Scientist: The target is inosine-5-monophosphate dehydrogenase from Pseudomonadota: MTPAPSPFIQSLLQRNFVSALPTATIGSIIDLLKEHRIGAVVITDGEGRLAGILSERDIVRALPGRDDLLDDVASSIMTSEVITTGVEATSSELMQAMTENRIRHIPILDGERIIGIVSIGDVVKRLLEKYEIEARHLKEFIYS

The starting binder has 63 residues: SKSEKEEAEKAFAKKQIEKILEEIDYILDNLEILYESDDEEKKAFKKKLEKLKKEFVEKLLAQ

Folding the sequences together gives this model.
């Protein structure tokens, strides 16, 4: 029995996520980041399993001392010990996980299968929407 | 009485606002941890959160 996705996770699953192989060049990863306007790409093996994550921050941190970075492969600089989340995670739980681990992106797993990625931007946007709705609900109690 | 019910509803609403303000402050603190000081995305999120926080504070003080 697979638990039902949280409302937050379910809203994210309506979009495709971007992935690449460990052998993809960093130049091609930069193109994906730019094309999709995202901060990180999930790195998957040839069977679609999680191998790592590669972010704009990883690329910027790797630039000093590498004359041919764009031709290097993703696996040479990717984060291999990836913090992940399941389908039941809430936006508040993800905010806490991102802060505790100093990360901005978390792959979403259903079992061993990658079904998406959540960013700090996604989390903050969801929390903003939540509080804007709550502000409207409480207005009538305070001013009535 | 109706007066006692109205005061209980106001007290509940004020507790909810105070909880929301604490949660917004938590998010603001987390943004400072996760972003560099001059990050444009951080600035945009902070602006929206601070505006929302001001609206809730004004609701609290309207009593």
């Amino acid at each position: 029995m697979t638990p039902a996705p949280s409302p937050f996770i379910q809203s994210l699953l309506q979009r495709n996520f971007v992935s690449a192989l460990p052998t993809a060049t960093i130049g091609s990863i930069i193109d994906l980041l730019k094309e999709h306007r995202i901060g990180a790409v999930v790195i998957t093996d040839g069977e679609g399993r999680l191998a790592g994550i590669l972010s704009e921050r990883d690329i910027v941190r790797a630039l000093p001392g590498r004359d041919d970075l764009l031709d290097d492969v993703a696996s040479s600089i990717m984060t291999s010990e990836v913090i992940t989340t399941g389908v039941e995670a809430t936006s508040s739980e993800l905010m806490q996980a991102m802060t505790e681990n100093r990360i901005r992106h978390i792959p979403i797993l259903d079992g061993e299968r990658i079904i998406g990625i959540v960013s700090i931007g996604d989390v903050v946007k969801r929390l903003l929407e939540k509080y804007e709705i709550e502000a409207r609900h409480l207005k009538e109690f305070i001013y009535s | 009485s109706k007066s006692e019910k109205e005061e209980a509803e106001k007290a509940f609403a004020k507790k909810q606002i105070e909880k929301i303000l604490e949660e917004i402050d938590y998010i603001l603190d987390n943004l400072e941890i996760l972003y560099e000081s001059d990050d444009e995305e951080k600035k945009a999120f902070k602006k929206k959160l601070e505006k929302l926080k001001k609206e809730f504070v004004e609701k609290l003080l309207a009593q």

Where do they meet?

Colleague: The binder's two helices lie along a helical stretch of the target, I120 to Y143, and reach a patch from M95 to R104. Every structure and outcome here is computed, with no experimental confirmation.

Scientist: True or false: mutating the binder with I27L and F56Y weakens binding.

Colleague: False, predicted binding strengthens, making this mutant the current lead. In helix 1, L27 keeps the target's M95 and L127 but leaves Y131. In helix 2, Y56 still packs against A135 and L138, and its added hydroxyl allows hydrogen bonds to the target backbone at Y131 and A135. Either mutation could be responsible.

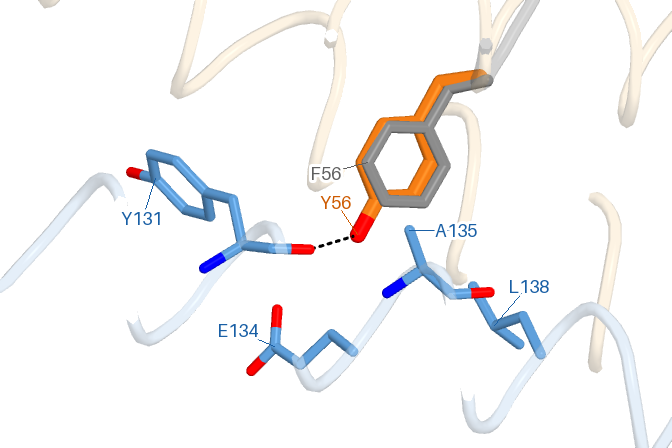
F56Y beside target Y131, E134, A135 and L138, with the old side chain gray, the new orange and target residues blue. Each close-up shows one of several predicted models, with close polar atoms joined by dashes; a bond that most other predictions lack is treated as absent in the text.

Scientist: I24V: good idea or bad idea?

Colleague: Bad idea; predicted binding drops. Both side chains touch the target's Y131 from helix 1, but valine is a carbon shorter and probably covers the ring less well.

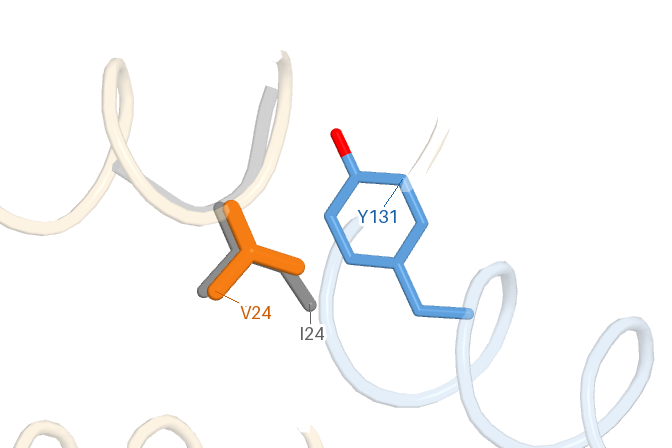
I24V beside target Y131.

Scientist: I'm curious whether A13F, N30Y, L34V and F45M together hold the target more firmly than the current lead.

Colleague: No, far less firmly, in a prediction with no reliable pose. In the lead, A13 touches the target's F141 and I142, N30 hydrogen-bonds to T99, L34 nestles among M98, T99, R102 and I120, and F45 covers G121, V124 and L128. With contacts changing all along the interface, the blame can't be assigned.

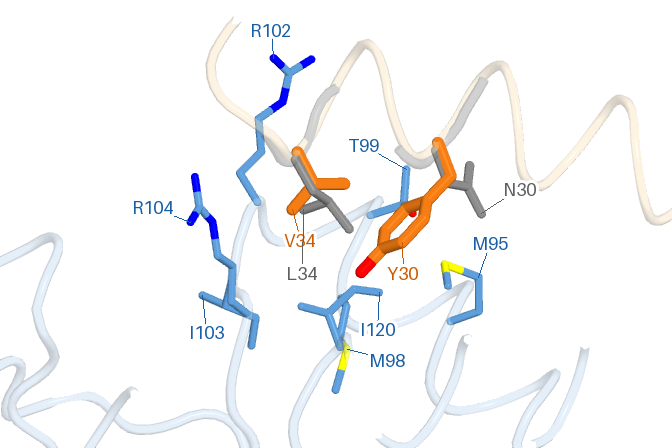
L34V and N30Y, overlaid on the earlier pose, near target M98, T99, R102 and I120.

Scientist: True or false: Y56K makes the binder weaker.

Colleague: False, it is predicted to bind more strongly and becomes the current lead. Tyrosine's backbone hydrogen bonds go, but lysine's positive tip forms a salt bridge with the target's E132, which may more than compensate. Binder L60 also gains contact with K139.

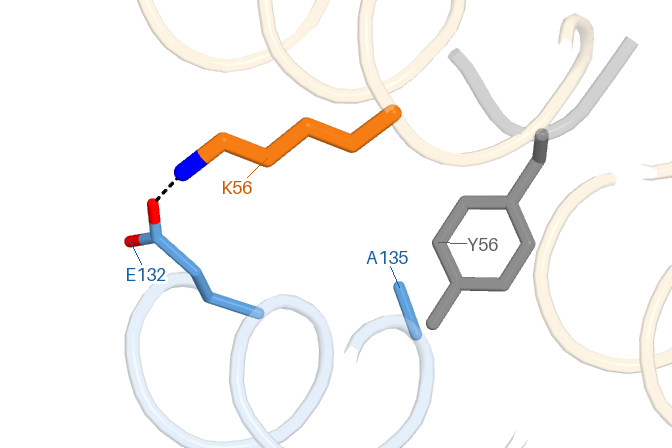
Y56K near target E132 and A135, with the old binder overlaid on the new pose.

Scientist: Is K59L a good idea?

Colleague: No, predicted binding falls sharply. K59, late in helix 2, has no steady partner, whereas leucine meets the target's A135, L138, K139 and I142. However, the binder shifts, and its A13 loses F141 and I142. The local gain may cost a better overall fit.

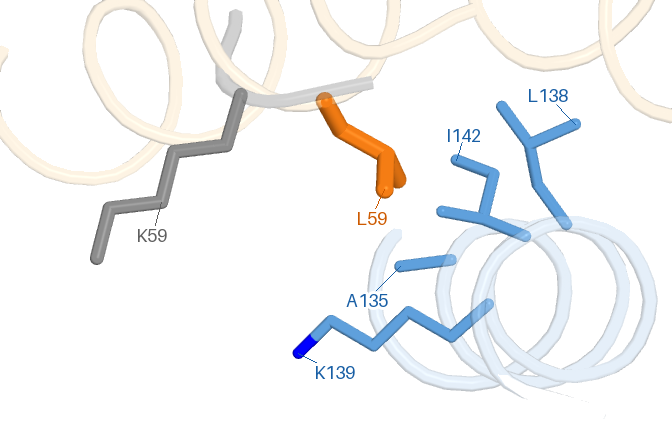
K59L beside target A135, L138, K139 and I142.

Scientist: Do E23P, Y35K, F45W and L60A together tighten the grip?

Colleague: No, the predicted grip is far looser, and no dependable pose emerges. In the lead, E23 touches the target's Y131, Y35 touches R104 and I120, and L60 touches A135, K139 and I142. Proline could disrupt helix 1, and tryptophan could crowd F45's place against G121 and V124, but neither is tested alone.

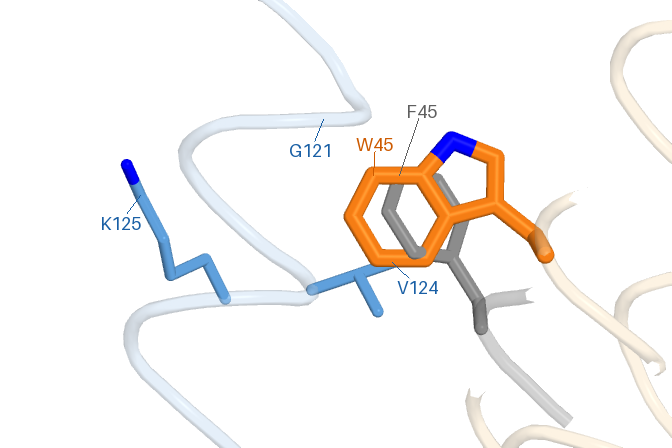
F45W beside target G121, V124 and K125.

Scientist: True or false: Q16F weakens binding.

Colleague: True, and by a lot in the prediction. Glutamine in helix 1 touches the target's L138, and phenylalanine adds E134 and A135. These contacts don't explain the drop.

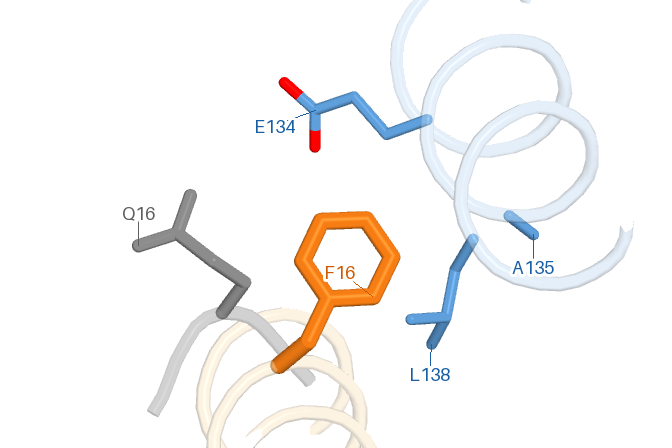
Q16F beside target E134, A135 and L138.

Scientist: K46E with K59L: good idea or bad?

Colleague: Bad; computed affinity drops steeply. Position 46, in helix 2, has no steady target contact with either charge. L59 reaches the target's K139 and Y143, but binder K56 loses its salt bridge to E132. Since K59L also fares badly alone, K46E needn't be the cause.

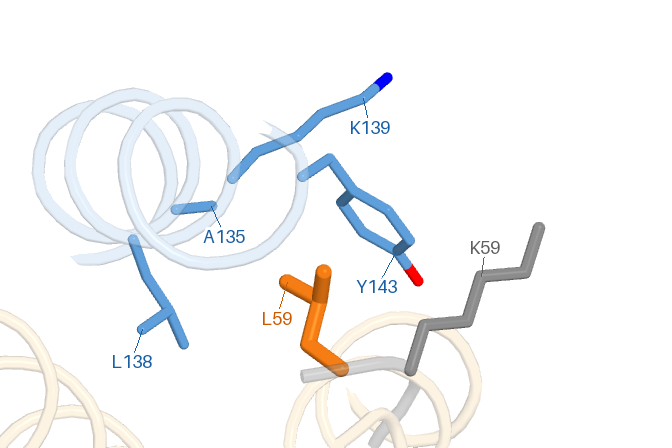
K59L beside target A135, L138, K139 and Y143.

Scientist: I wonder whether I24R, N30T, E36R and L52F give a firmer hold.

Colleague: No, a far weaker one is predicted, without a credible pose. Arginine replaces I24's hydrophobic contact with the target's Y131 and puts a positive charge at loop position 36, near R104. N30's contacts with M95 and T99 also change hands, and a rigid ring replaces L52 against L128, Y131 and E132. Any of these might hurt.

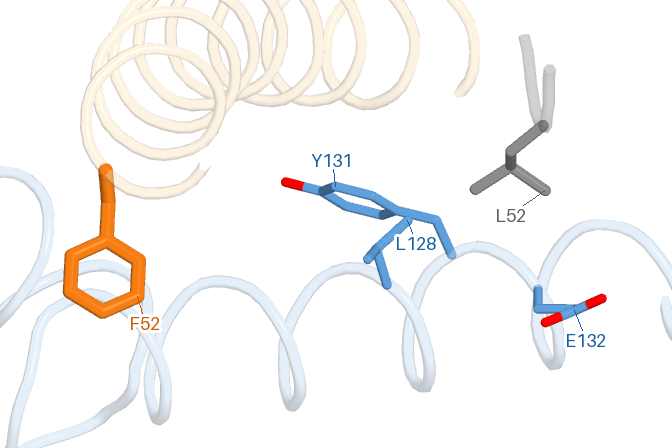
L52F, overlaid on the earlier pose, near target L128, Y131 and E132.

Scientist: True or false: E9R, E23Y, F45R and Q63P together weaken binding.

Colleague: True, predicted binding is far weaker and the pose is uncertain. In the lead, E9 touches the target's F141, E23 touches Y131, and Q63 grazes Y143. F45R brings a charge to the nonpolar G121 and V124, a plausible but unproven culprit.

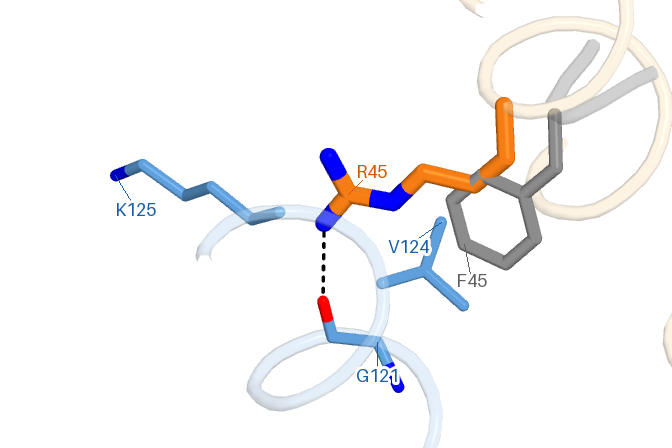
F45R beside target G121, V124 and K125.

Scientist: Is K48M a good idea or a bad one?

Colleague: Neither, really. Predicted binding holds steady, so the lead keeps K48. Both side chains lean from helix 2 onto the target's L128, suggesting that lysine's carbon chain already does what methionine can.

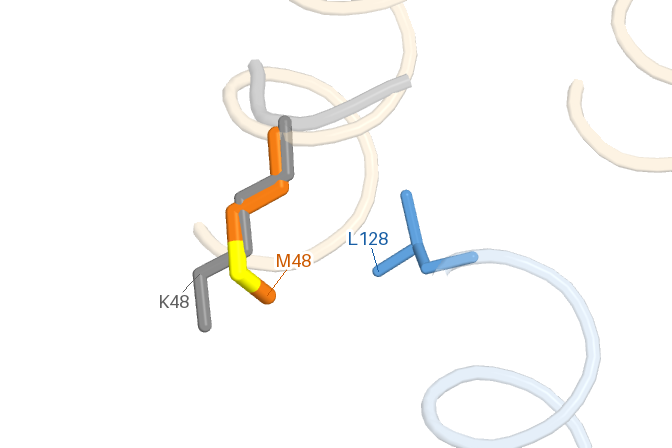
K48M beside target L128.

Scientist: Do I24V and L34E leave the target more firmly bound?

Colleague: No, far less firmly by prediction, with no trustworthy pose. I24V already costs something alone, beside the target's Y131. Glutamate probably adds to that by putting a charge where L34, at the end of helix 1, fits against M98 and I120.

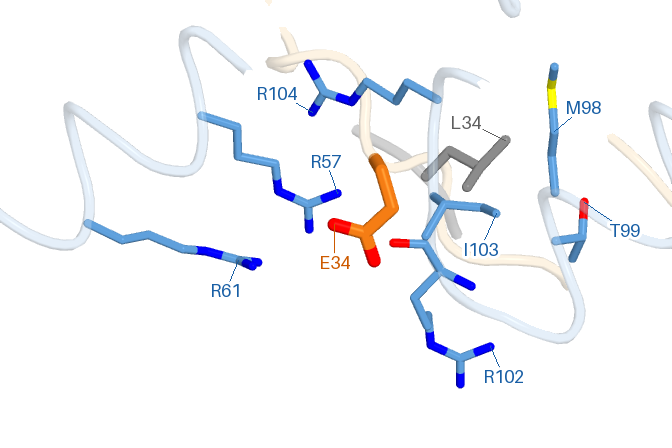
L34E, overlaid on the earlier pose, near target M98, T99, R102 and R104.

Scientist: True or false: I20A with L27N makes a weaker binder.

Colleague: True, a much weaker one is predicted, and its placement is unresolved. I20 lies against the target's Y131 and E134, and L27 against M95 and L127. Shrinking one and making the other polar likely erodes helix 1's hydrophobic face.

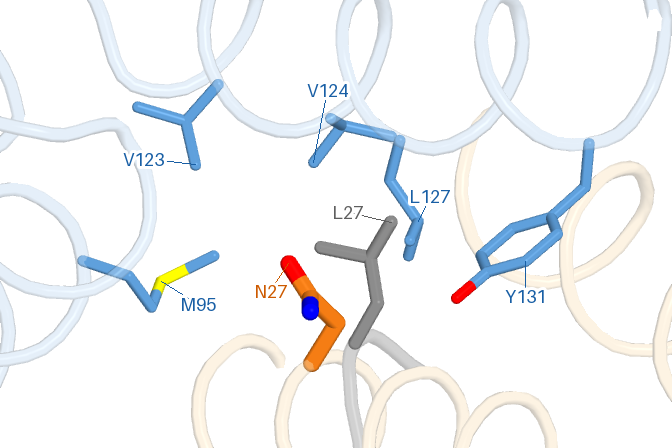
L27N beside target M95, V124, L127 and Y131.

Scientist: Q16F, N30S, K56Y and K59L: good idea or bad?

Colleague: Good idea; predicted affinity rises, and this becomes the current lead. F16 touches the target's E134 as well as L138. S30 gives up asparagine's contact with M95 but hydrogen-bonds to T99. Y56 trades the E132 salt bridge for its earlier backbone hydrogen bonds, and the previously idle position 59 now meets L138, K139, I142 and Y143.

Scientist: Yet Q16F and K59L each fare badly alone.

Colleague: Yes, with K56 and N30 present. Perhaps Y56 steadies a pose that lets all three gather around the target's L138, but no mutant separates the contributions.

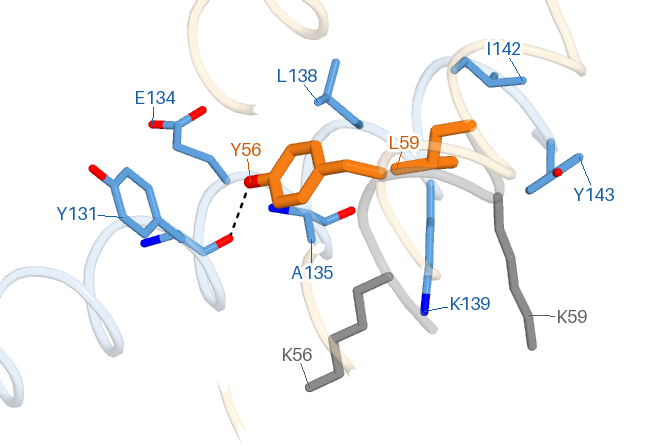
K56Y and K59L near target Y131, A135, L138, K139, I142 and Y143, with the old binder overlaid on the new pose.

Scientist: I'm curious whether E55R holds the target more firmly.

Colleague: No, about as firmly in the prediction, so E55 stays. From helix 2, glutamate pairs with the target's K139, while arginine pairs with E132. One salt bridge apparently substitutes for the other.

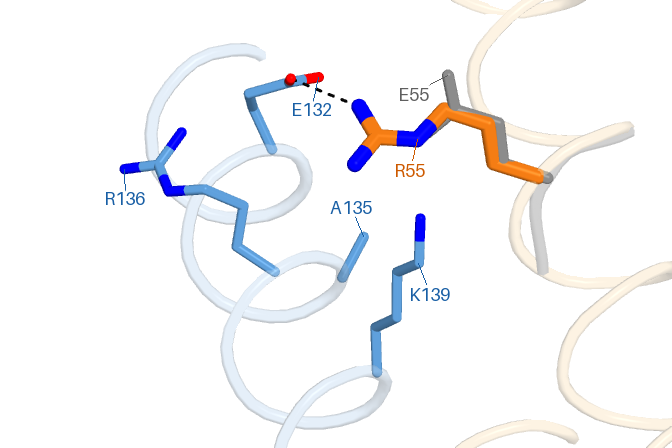
E55R beside target E132, A135, R136 and K139.

Scientist: True or false: L34D with E36I weakens binding.

Colleague: True, predicted binding falls a long way. D34 gains a salt bridge to the target's R104 but loses leucine's packing against M98, T99, R102 and I120. I36 still touches R57 but cannot keep glutamate's salt bridge to it. The new ion pair seems a poor exchange for both losses.

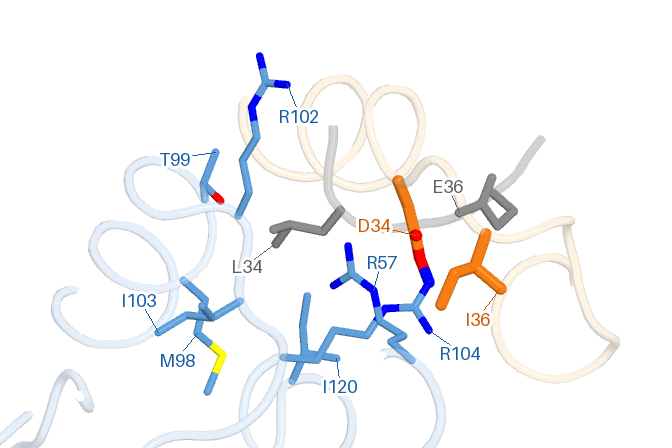
L34D and E36I near target R57, M98, T99, R102, R104 and I120.

Scientist: Are L52K and A62E a good idea?

Colleague: No, predicted binding drops. K52 keeps the target's Y131 and forms a salt bridge with E132, while E62 hydrogen-bonds to Y143, which alanine simply touches. Elsewhere, binder E23 loses its hydrogen bond to Y131, L34 its backbone bond to R104, and F45 its contact with L128. Those losses may outweigh the gains.

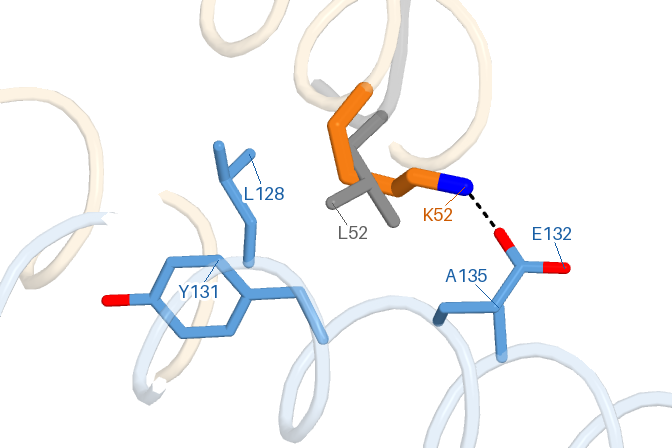
L52K beside target L128, Y131, E132 and A135.

Scientist: Do S30T, L34F, E55G and Y56H give a firmer hold than the current lead?

Colleague: No, the predicted hold is far weaker. T30 touches the target's M95 but loses the T99 hydrogen bond, while F34 keeps most of leucine's contacts. G55 loses the K139 salt bridge and may loosen helix 2. H56 retains only A135, without tyrosine's backbone bonds. The damage could well be shared.

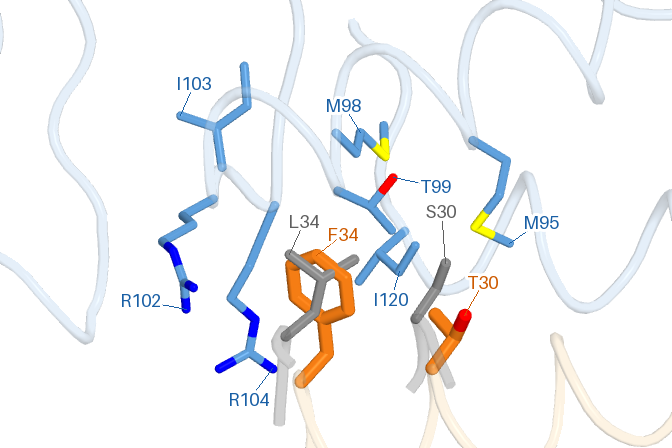
L34F and S30T near target M95, M98, T99, R104 and I120.

Scientist: True or false: A13F makes the binder weaker.

Colleague: False; predicted binding barely shifts, and A13 stays. Alanine only brushes the target's F141, whereas phenylalanine rests against both F141 and L138. The added contact brings no clear benefit.

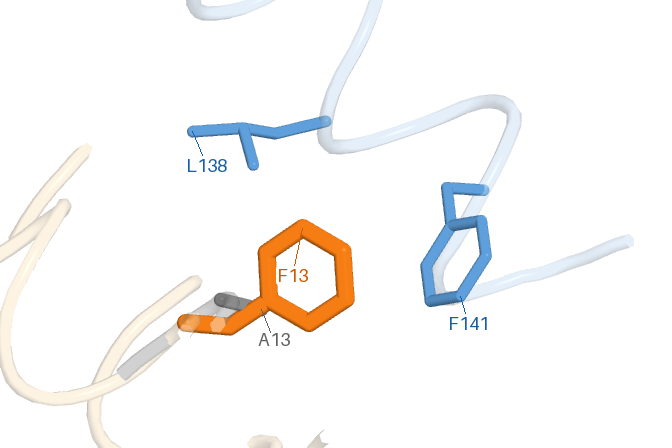
A13F beside target L138 and F141.

Scientist: Which design is best overall?

Colleague: The current lead, which differs from the start by Q16F, I27L, N30S, F56Y and K59L. It is predicted to bind far better than the start, with a confidently modelled interface: SKSEKEEAEKAFAKKFIEKILEEIDYLLDSLEILYESDDEEKKAFKKKLEKLKKEYVELLLAQ

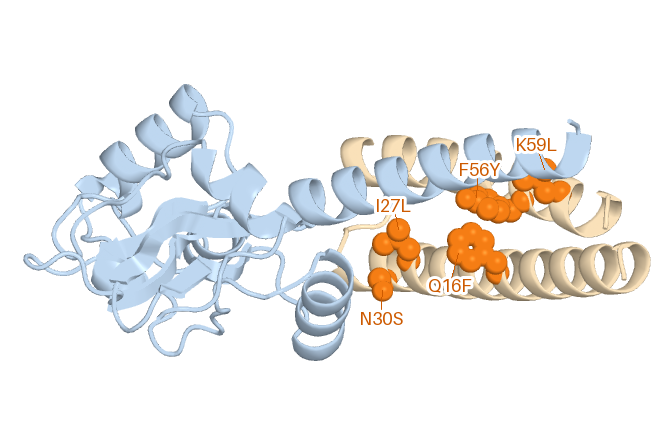
The final complex, with the target pale blue, the binder pale orange and side chains that differ from the start as orange spheres.

Scientist: So what does this target want from a binder?

Colleague: The predictions favor a hydrophobic face along both helices: binder I20 and I24 against the target's Y131, L27 against M95 and L127, L34 against M98 and I120, F45 against G121 and V124, and L52 against Y131 and E132. The best design adds F16, Y56 and L59 around L138, with hydrogen bonds from Y56 to the target backbone, S30 to T99 and E23 to Y131. Binder position 48 accepts lysine or methionine, 55 either charge, and 13 alanine or phenylalanine.

The predictions disfavor shortening I24, or introducing F16 or L59 singly into the K56 design. Mutants that put charged or polar side chains at 24, 27, 34, 45 or 52 also fare worse, though each carries other mutations. Keep those positions hydrophobic, and judge any new contact by what the rest of the interface loses.